Recognition of a DUF3299 domain by a helical minibinder

A binder that covers aromatic rings, exposed backbone and charged side chains must replace the water around each with a suitable partner. That is the problem posed by this site on a DUF3299 domain-containing protein from Cytophagia, approached here with a 63-residue minibinder. All structures and outcomes below are computed predictions, untested by experiment.

Target sequence: MKKILIILMFITATGFVQAQNPDEKDGVKMRGIQVWRTLADVKYEIQKDEYGDLYVPVFGEKIEDLRDQVVEVEGYIIPSDYTFVYDYLILSLLPISECFFCGSGGPETVMEVHLKEGEKYKYNTKRLKFRGKLKLNADNPDKLMYQLVDGEFLGLSDDSY

Starting binder: MSKESRKRLQELFREVTEEIKEIVERESEEAKEEFKEIVKSARIGNFVKYLLIKLEFFMFQRQ

In silico complex, binder last:
């Protein structure tokens, strides 16, 4: 197990660019729960403005490394009027009963997904997988912090194991 | 510092979520004005979309 890490260190030494190389077969920078773990390391700074204290997301280096990169994210669809638009949805790390919108978790546990033109998904209460380009938003109140654009629906998460 | 800011933001969202839930349950013009005040007075102004989705989430669930 530690000897596998030595192999990964060798790859890291030659390819700290390699693990995020766009020449990988499908061009995916990061997959699975690691995407959410990376996004969870967002920080919030308090700035003063004319209306009082303002919480501003600050994205560290690892999150910034994902900006505009293709990732595969697994999560639960949050049902709302948006679930009838077919090319837009809210994806949650947490199940609906435990999600941010119920009052659990933080804003870093959800993201918007904009499917690419012509792409469709099938609503399901199980964990689903999507691929797309990650966008980061620190200052536009009309967007979530995280969006996945040009999204593709990849089916149930179990299908990828 | 960032740990304290995260904790304060989480608590703020927890409180606002309960207020939004009560607003949706009342279904009145007075409740709509209360939601507008939450959006205006919340120190989470960068998170307006999150508040709108919370409102929509609870409205959807009451069906």
């Amino acid at each position: 197990m530690k000897k596998i890490l030595i192999i990964l260190m060798f790859i890291t030494a030659t390819g700290f660019v390699q693990a995020q190389n766009p020449d990988e077969k499908d061009g995916v920078k990061m997959r699975g729960i690691q995407v959410w773990r990376t996004l969870a390391d967002v920080k919030y700074e308090i700035q003063k403005d004319e209306y009082g204290d303002l919480y501003v997301p600050v994205f560290g280096e690892k999150i910034e490394d994902l900006r505009d990169q293709v990732v595969e994210v697994e999560g639960y669809i949050i049902p709302s009027d948006y679930t009838f638009v077919y090319d837009y949805l809210i994806l949650s790390l947490l199940p609906i009963s435990e999600c941010f919108f119920c009052g659990s978790g933080g804003p870093e546990t959800v993201m918007e997904v904009h499917l690419k033109e012509g792409e469709k998904y099938k609503y399901n209460t199980k964990r689903l997988k999507f691929r797309g380009k990650l966008k980061l938003n620190a200052d536009n109140p009309d967007k979530l912090m995280y969006q996945l654009v040009d999204g593709e629906f990849l089916g149930l998460s179990d299908d990828s194991y | 510092m960032s740990k304290e800011s995260r904790k304060r933001l989480q608590e703020l969202f927890r409180e606002v979520t309960e207020e939004i839930k009560e607003i949706v349950e009342r279904e009145s013009e007075e409740a709509k004005e209360e939601f507008k005040e939450i959006v205006k007075s919340a120190r989470i102004g960068n998170f307006v979309k999150y508040l709108l989705i919370k409102l929509e989430f609870f409205m959807f669930q009451r069906q």

The binder meets the target with its first helix, its third helix and the loop leading into the third. Each candidate carries a pair of swaps in the binder and is compared with the reference, the best design so far, which is initially the starting binder.

Candidate 1. Here is what S5→A and L12→I do to this binder: they leave its predicted affinity about unchanged. In the first helix, S5 hydrogen-bonds to the backbone of target Y44. Alanine gives up that bond but rests against target Y44, I46 and Y55, while I12 sits more firmly on the same Y55 than leucine does. The added nonpolar contact may offset the missing bond. The reference stays.

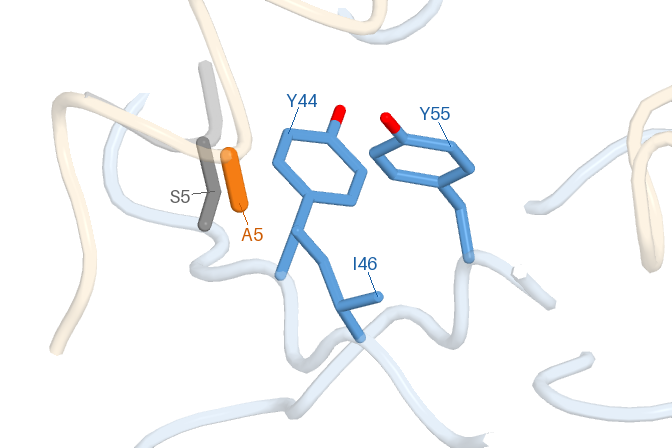
S5→A beside target Y44, I46 and Y55, with the old side chain gray, the new one orange and target residues blue. Throughout, dashed lines are the polar contacts of just the one model drawn; the discussion ignores those that don't recur across predictions.

Candidate 2. With F13→L and I53→V introduced, predicted affinity falls sharply, and no reliable bound arrangement emerges. In the reference, F13 of the first helix lies on target F100 and P107, and I53 of the third meets target I90, F101 and L144. Both replacements are hydrophobic but smaller, so they may underfill this nonpolar surface. Neither is kept.

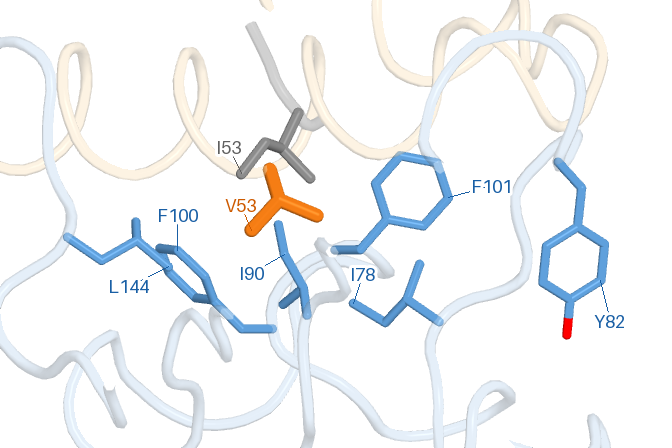
I53→V among target I78, Y82, I90, F100, F101 and L144.

Candidate 3. According to the prediction, K49→E and Q61→I make the binder far worse at holding the target, with no dependable placement. K49, early in the third helix, forms a salt bridge with target E112, hydrogen-bonds to target Y88 and lies along target D142, K143 and L144. Glutamate would bring negative charge to an acidic neighborhood. That seems the likelier cause, since Q61 only grazes target I96. The reference stands.

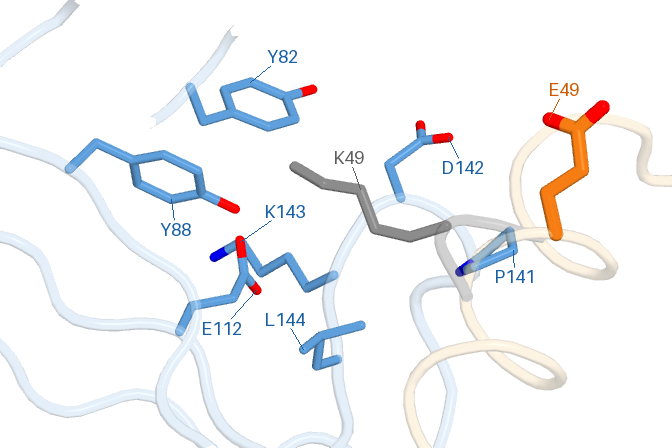
K49→E near target Y88, E112 and D142, with the variant laid onto the reference pose.

Candidate 4. What I44→F and K49→Y do to the binder is lower its predicted affinity greatly, leaving its position uncertain. Loop residue I44 merely brushes target Y55. Tyrosine at binder position 49 avoids glutamate's repulsion, but cannot form the salt bridge to target E112 either. Together, candidates 3 and 4 suggest a need for lysine's positive charge or flexible reach, although neither isolates it. Both swaps are dropped.

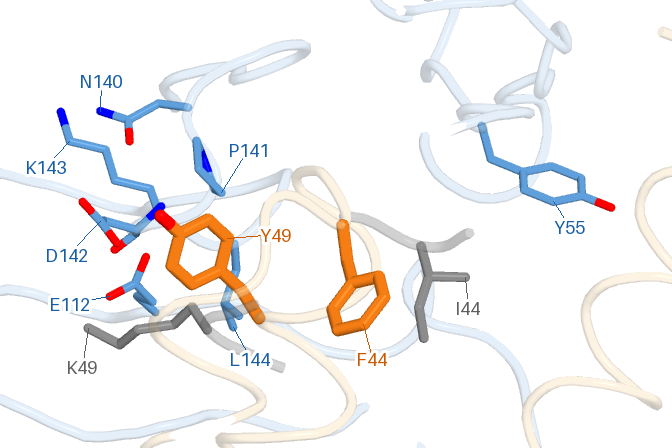
K49→Y and I44→F with target Y55, E112 and P141 to L144, the variant laid onto the reference pose.

Candidate 5. Once R6→W and L9→I are introduced, computed affinity drops steeply and the complex has no trustworthy geometry. In the first helix, R6 hydrogen-bonds to the backbone of target A40 and V42 and pairs with target E108, a network that an uncharged indole cannot reproduce. L9 fits against target Y44 and Y55, where isoleucine would move bulk closer to the helix backbone. Either change could be responsible, and the reference remains.

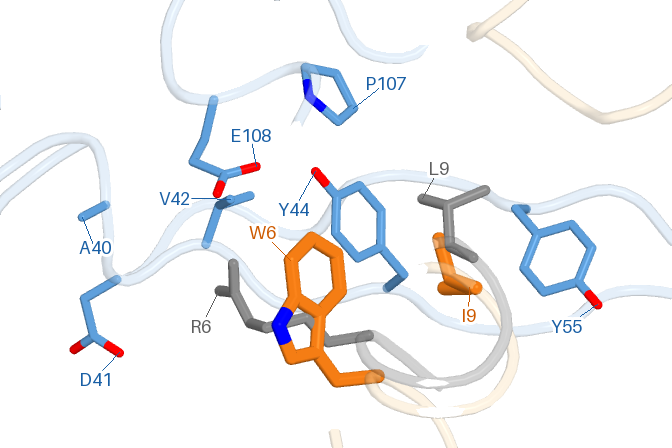
R6→W and L9→I beside target A40, V42, Y44, Y55 and E108.

Candidate 6. The prediction has K54→L and F60→V making the binder worse at holding the target. In the third helix, K54 lies across target F100 and F101 and hydrogen-bonds to the F100 backbone, whereas leucine retains only the F101 contact. F60 covers target P79, S80 and F84, but valine reaches only S80. Binder T17 also leaves target G103. The lost bond and reduced coverage may both contribute, and neither swap is retained.

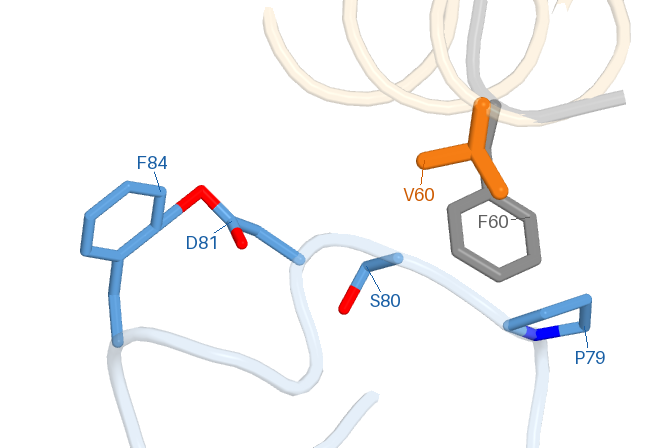
F60→V next to target P79, S80, D81 and F84.

Candidate 7. Here is what Y50→S and F57→L do: they cut predicted affinity severely, and no convincing complex forms. Y50, in the third helix, sets its ring among target F100, P107, V110 and L144 and hydrogen-bonds to the backbone of target P107 and M145. Serine has a hydroxyl but lacks the bulk and reach. Two turns along, F57 meets target I78, I96, F101 and C102, a nonpolar patch that leucine probably fills less well. The reference is unchanged.

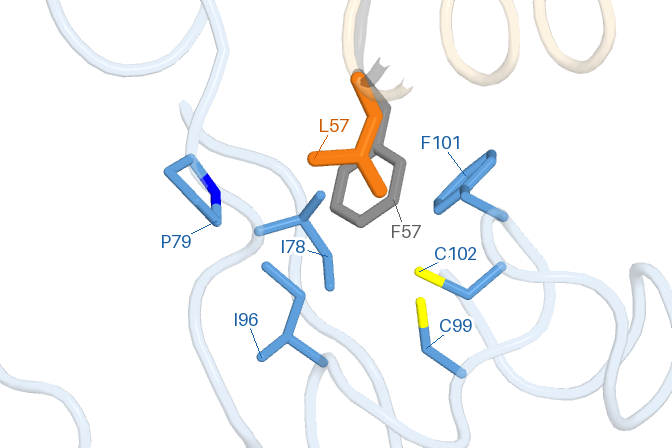
F57→L among target I78, P79, I96, C99, F101 and C102.

Candidate 8. With L9→A and F60→N in place, modelled affinity falls a long way, and the binder shifts on the target. A9 touches target P141 instead of Y44 and Y55, and N60 finds no lasting partner. Binder S5 loses its hold on target Y44, and binder R6 its bond to target A40. A new salt bridge from binder R14 to target E50 does not compensate. Removing hydrophobic bulk from both helices plausibly unseats the binder. The swaps are discarded.

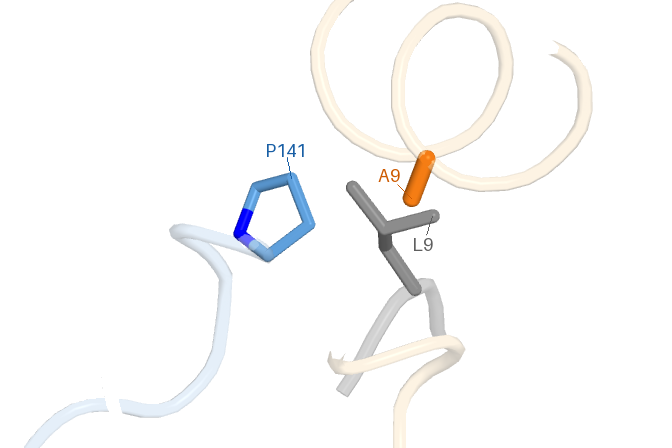
L9→A near target P141, with the old binder laid onto the new pose.

Candidate 9. By the prediction, L9→F and K54→Q leave the binder much worse at holding the target, without a credible binding mode. Phenylalanine may crowd the space that L9 occupies against target Y44 and Y55. Glutamine can donate a hydrogen bond, but is shorter than K54 and may miss the backbone of target F100. Smaller, larger and differently branched replacements for L9 have now fared poorly, which hints at a shape requirement, though each comes with another swap. The reference holds.

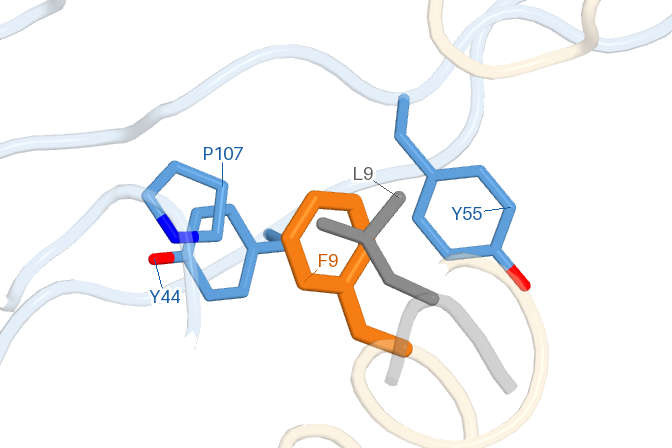
L9→F beside target Y44, Y55 and P107.

Candidate 10. The effect of L12→M and Y50→Q is to lower predicted affinity drastically, with no well-defined complex. L12 has only a glancing contact with target Y55 and accepts isoleucine in candidate 1, so suspicion falls on binder position 50. Glutamine, like serine, offers hydrogen bonding without a ring to lay against target F100 and P107. The site appears to need both. Neither swap goes forward.

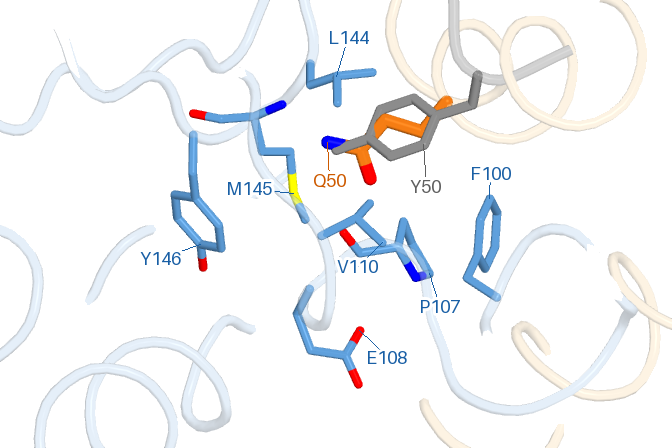
Y50→Q among target F100, P107, V110, L144 and M145, with the variant laid onto the reference pose.

Candidate 11. With I44→L and L55→V introduced, predicted affinity rises. Binder position 44 skims target Y55 before and after, and binder position 55, in the third helix, has no persistent target contact in either form. The differences lie in the first helix: L9 gains contact with target P107 and Q10 with target G105, while R6 still touches target E108 but loses that salt bridge and its bond to target V42. These contacts do not clearly explain the gain. Both swaps enter the new reference.

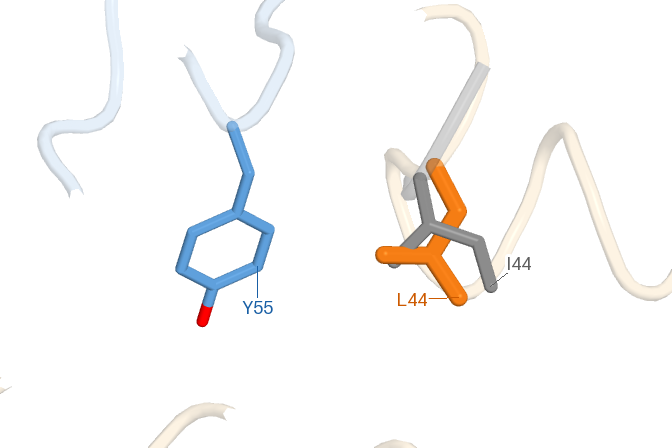
I44→L next to target Y55.

Candidate 12. According to the prediction, N46→Q and F58→R make the binder far worse at holding the target. Loop residue N46 hydrogen-bonds to the backbone of target Y55. The longer glutamine loses this bond and lies against target L54 and D139. In the third helix, R58 leans on target F101, which F58 hardly reaches. Binder Y50 and I53 gain contacts, but L9 and Q10 lose those just acquired, suggesting a less favorable seating. Candidate 11 remains the reference.

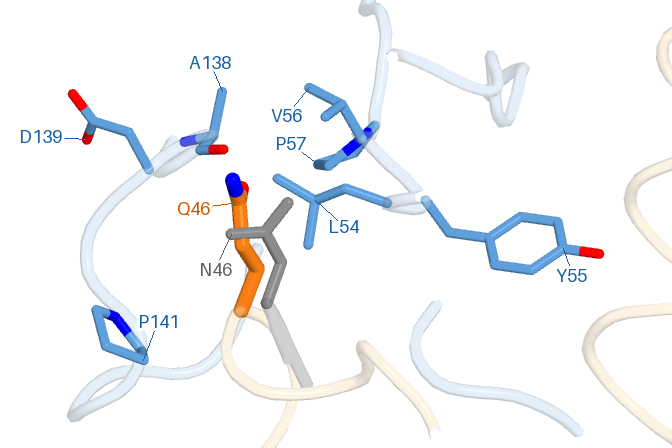
N46→Q beside target L54, Y55, V56, D139 and P141.

Candidate 13. Here is what R8→K and F47→Y do to this binder: they raise its predicted affinity. K8, in the first helix, settles against target Y55, whereas R8 has no stable partner in the reference. In the loop, F47 spreads over target Y44, Y55, P57, P107 and M145. Tyrosine keeps only Y55 of these, but adds a hydrogen bond to its backbone. Binder R6 also regains its bond to target V42 and its salt bridge with target E108. Better polar pairing may outweigh the lost packing, though neither swap can be credited alone. This candidate becomes the reference.

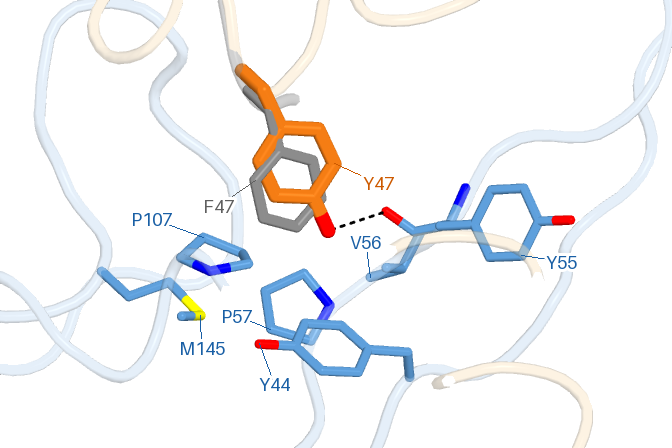
F47→Y among target Y44, Y55, V56, P57, P107 and M145.

Candidate 14. When I53→V and K54→A are introduced, computed affinity falls. V53 still meets target I90 and F101 but no longer L144. A54 keeps target F101 and loses both the packing and the bond to target F100. Binder R43 also loses the salt bridge to target D49 that it makes in the reference. A complex persists with V53, hinting that F13→L matters in candidate 2, although the backgrounds differ. Neither swap is adopted.

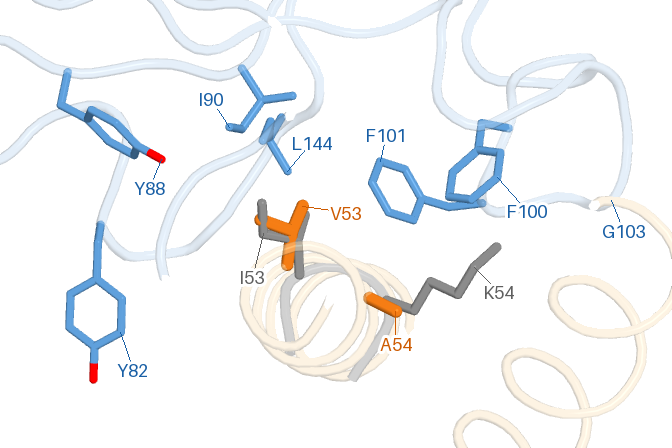
I53→V and K54→A beside target I90, F100, F101 and L144.

Candidate 15. As predicted, S41→N and N46→V render the binder far worse at holding the target, with no reliable placement. S41, in the second helix, makes no regular target contact, and N46 now only brushes target Y55, V56 and P141. Direct contacts therefore explain little. Asparagine may support a loop shape that valine, and perhaps glutamine before it, cannot. The reference stays.

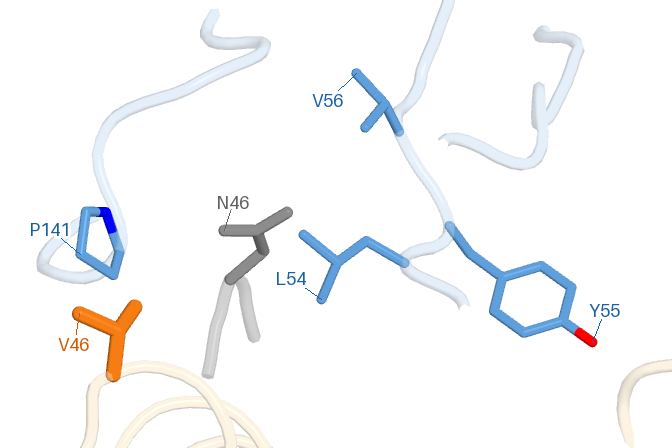
N46→V near target L54, Y55, V56 and P141, with the variant laid onto the reference pose.

Candidate 16. What T17→I and N46→V do is reduce predicted affinity sharply, again leaving the bound arrangement unresolved. T17, in the first helix, rests on target G103, where the larger isoleucine might be cramped. Still, N46→V gives the same result with different partners, making it the likelier cause. Both swaps are set aside.

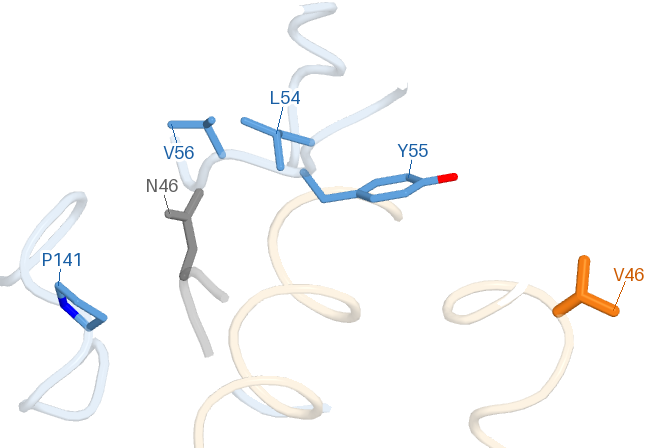
N46→V with target L54, Y55, V56 and P141, the variant superimposed on the reference pose.

Candidate 17. With S5→A and K54→A introduced, modelled affinity declines. A5 again exchanges the hydrogen bond to target Y44 for contact with target Y55, and A54 again touches target F101 but not F100. Since S5→A is tolerated in candidate 1 and every candidate lacking K54 fares worse, losing the lysine is the more probable cause. The reference stands.

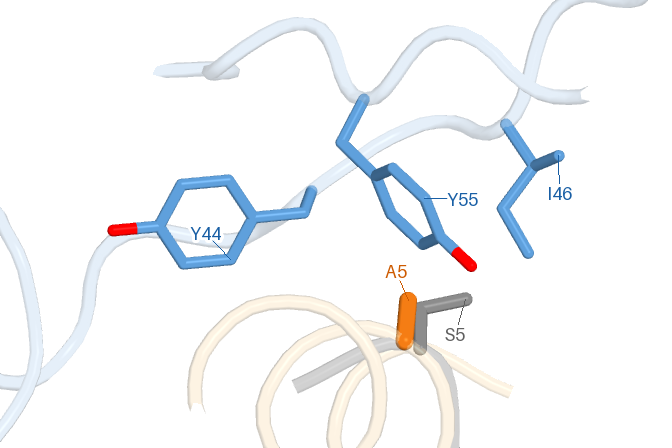
S5→A next to target Y44, I46 and Y55.

The best design overall is candidate 13, which carries R8→K, I44→L, F47→Y and L55→V. It is predicted to bind far better than the starting design, through a confidently modelled interface.

Final binder: MSKESRKKLQELFREVTEEIKEIVERESEEAKEEFKEIVKSARLGNYVKYLLIKVEFFMFQRQ

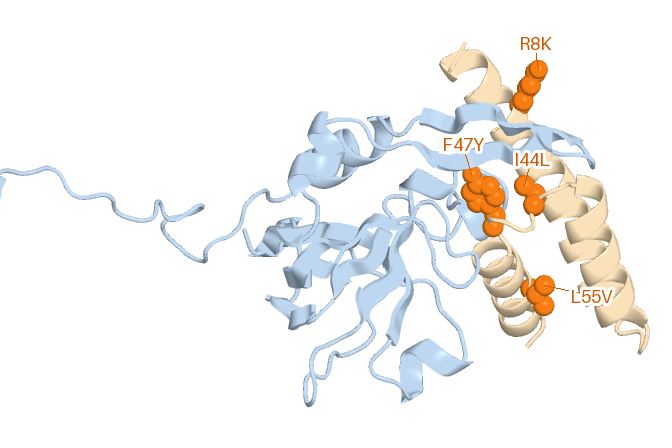
The whole final complex, with the target pale blue, the binder pale orange and side chains that differ from the start as orange spheres.

The predictions favor a hydrophobic third helix secured by polar groups of the right reach. They prefer tyrosine at binder position 50, joining ring packing to backbone bonds with target P107 and M145. Binder I53, F57 and F60 supply bulk over the surface around target I90, F101 and F84. Lysine suits binder position 49, opposite target E112, and binder position 54, at the backbone of target F100.

In the first helix, the favored residues are R6 for target E108 and nearby backbone, L9 for target Y44 and Y55, and F13 for target F100 and P107. Binder K8 and Y47, adopted together, both engage target Y55. The loop also keeps R43 opposite target D49, and N46, possibly for its shape.

Although paired swaps leave individual contributions uncertain, the predictions argue against shrinking the hydrophobic anchors, removing the charges of binder R6, K49 or K54, and replacing binder L9, N46 or Y50. They leave most room for conservative changes at lightly engaged binder positions such as 8, 12, 44 and 55.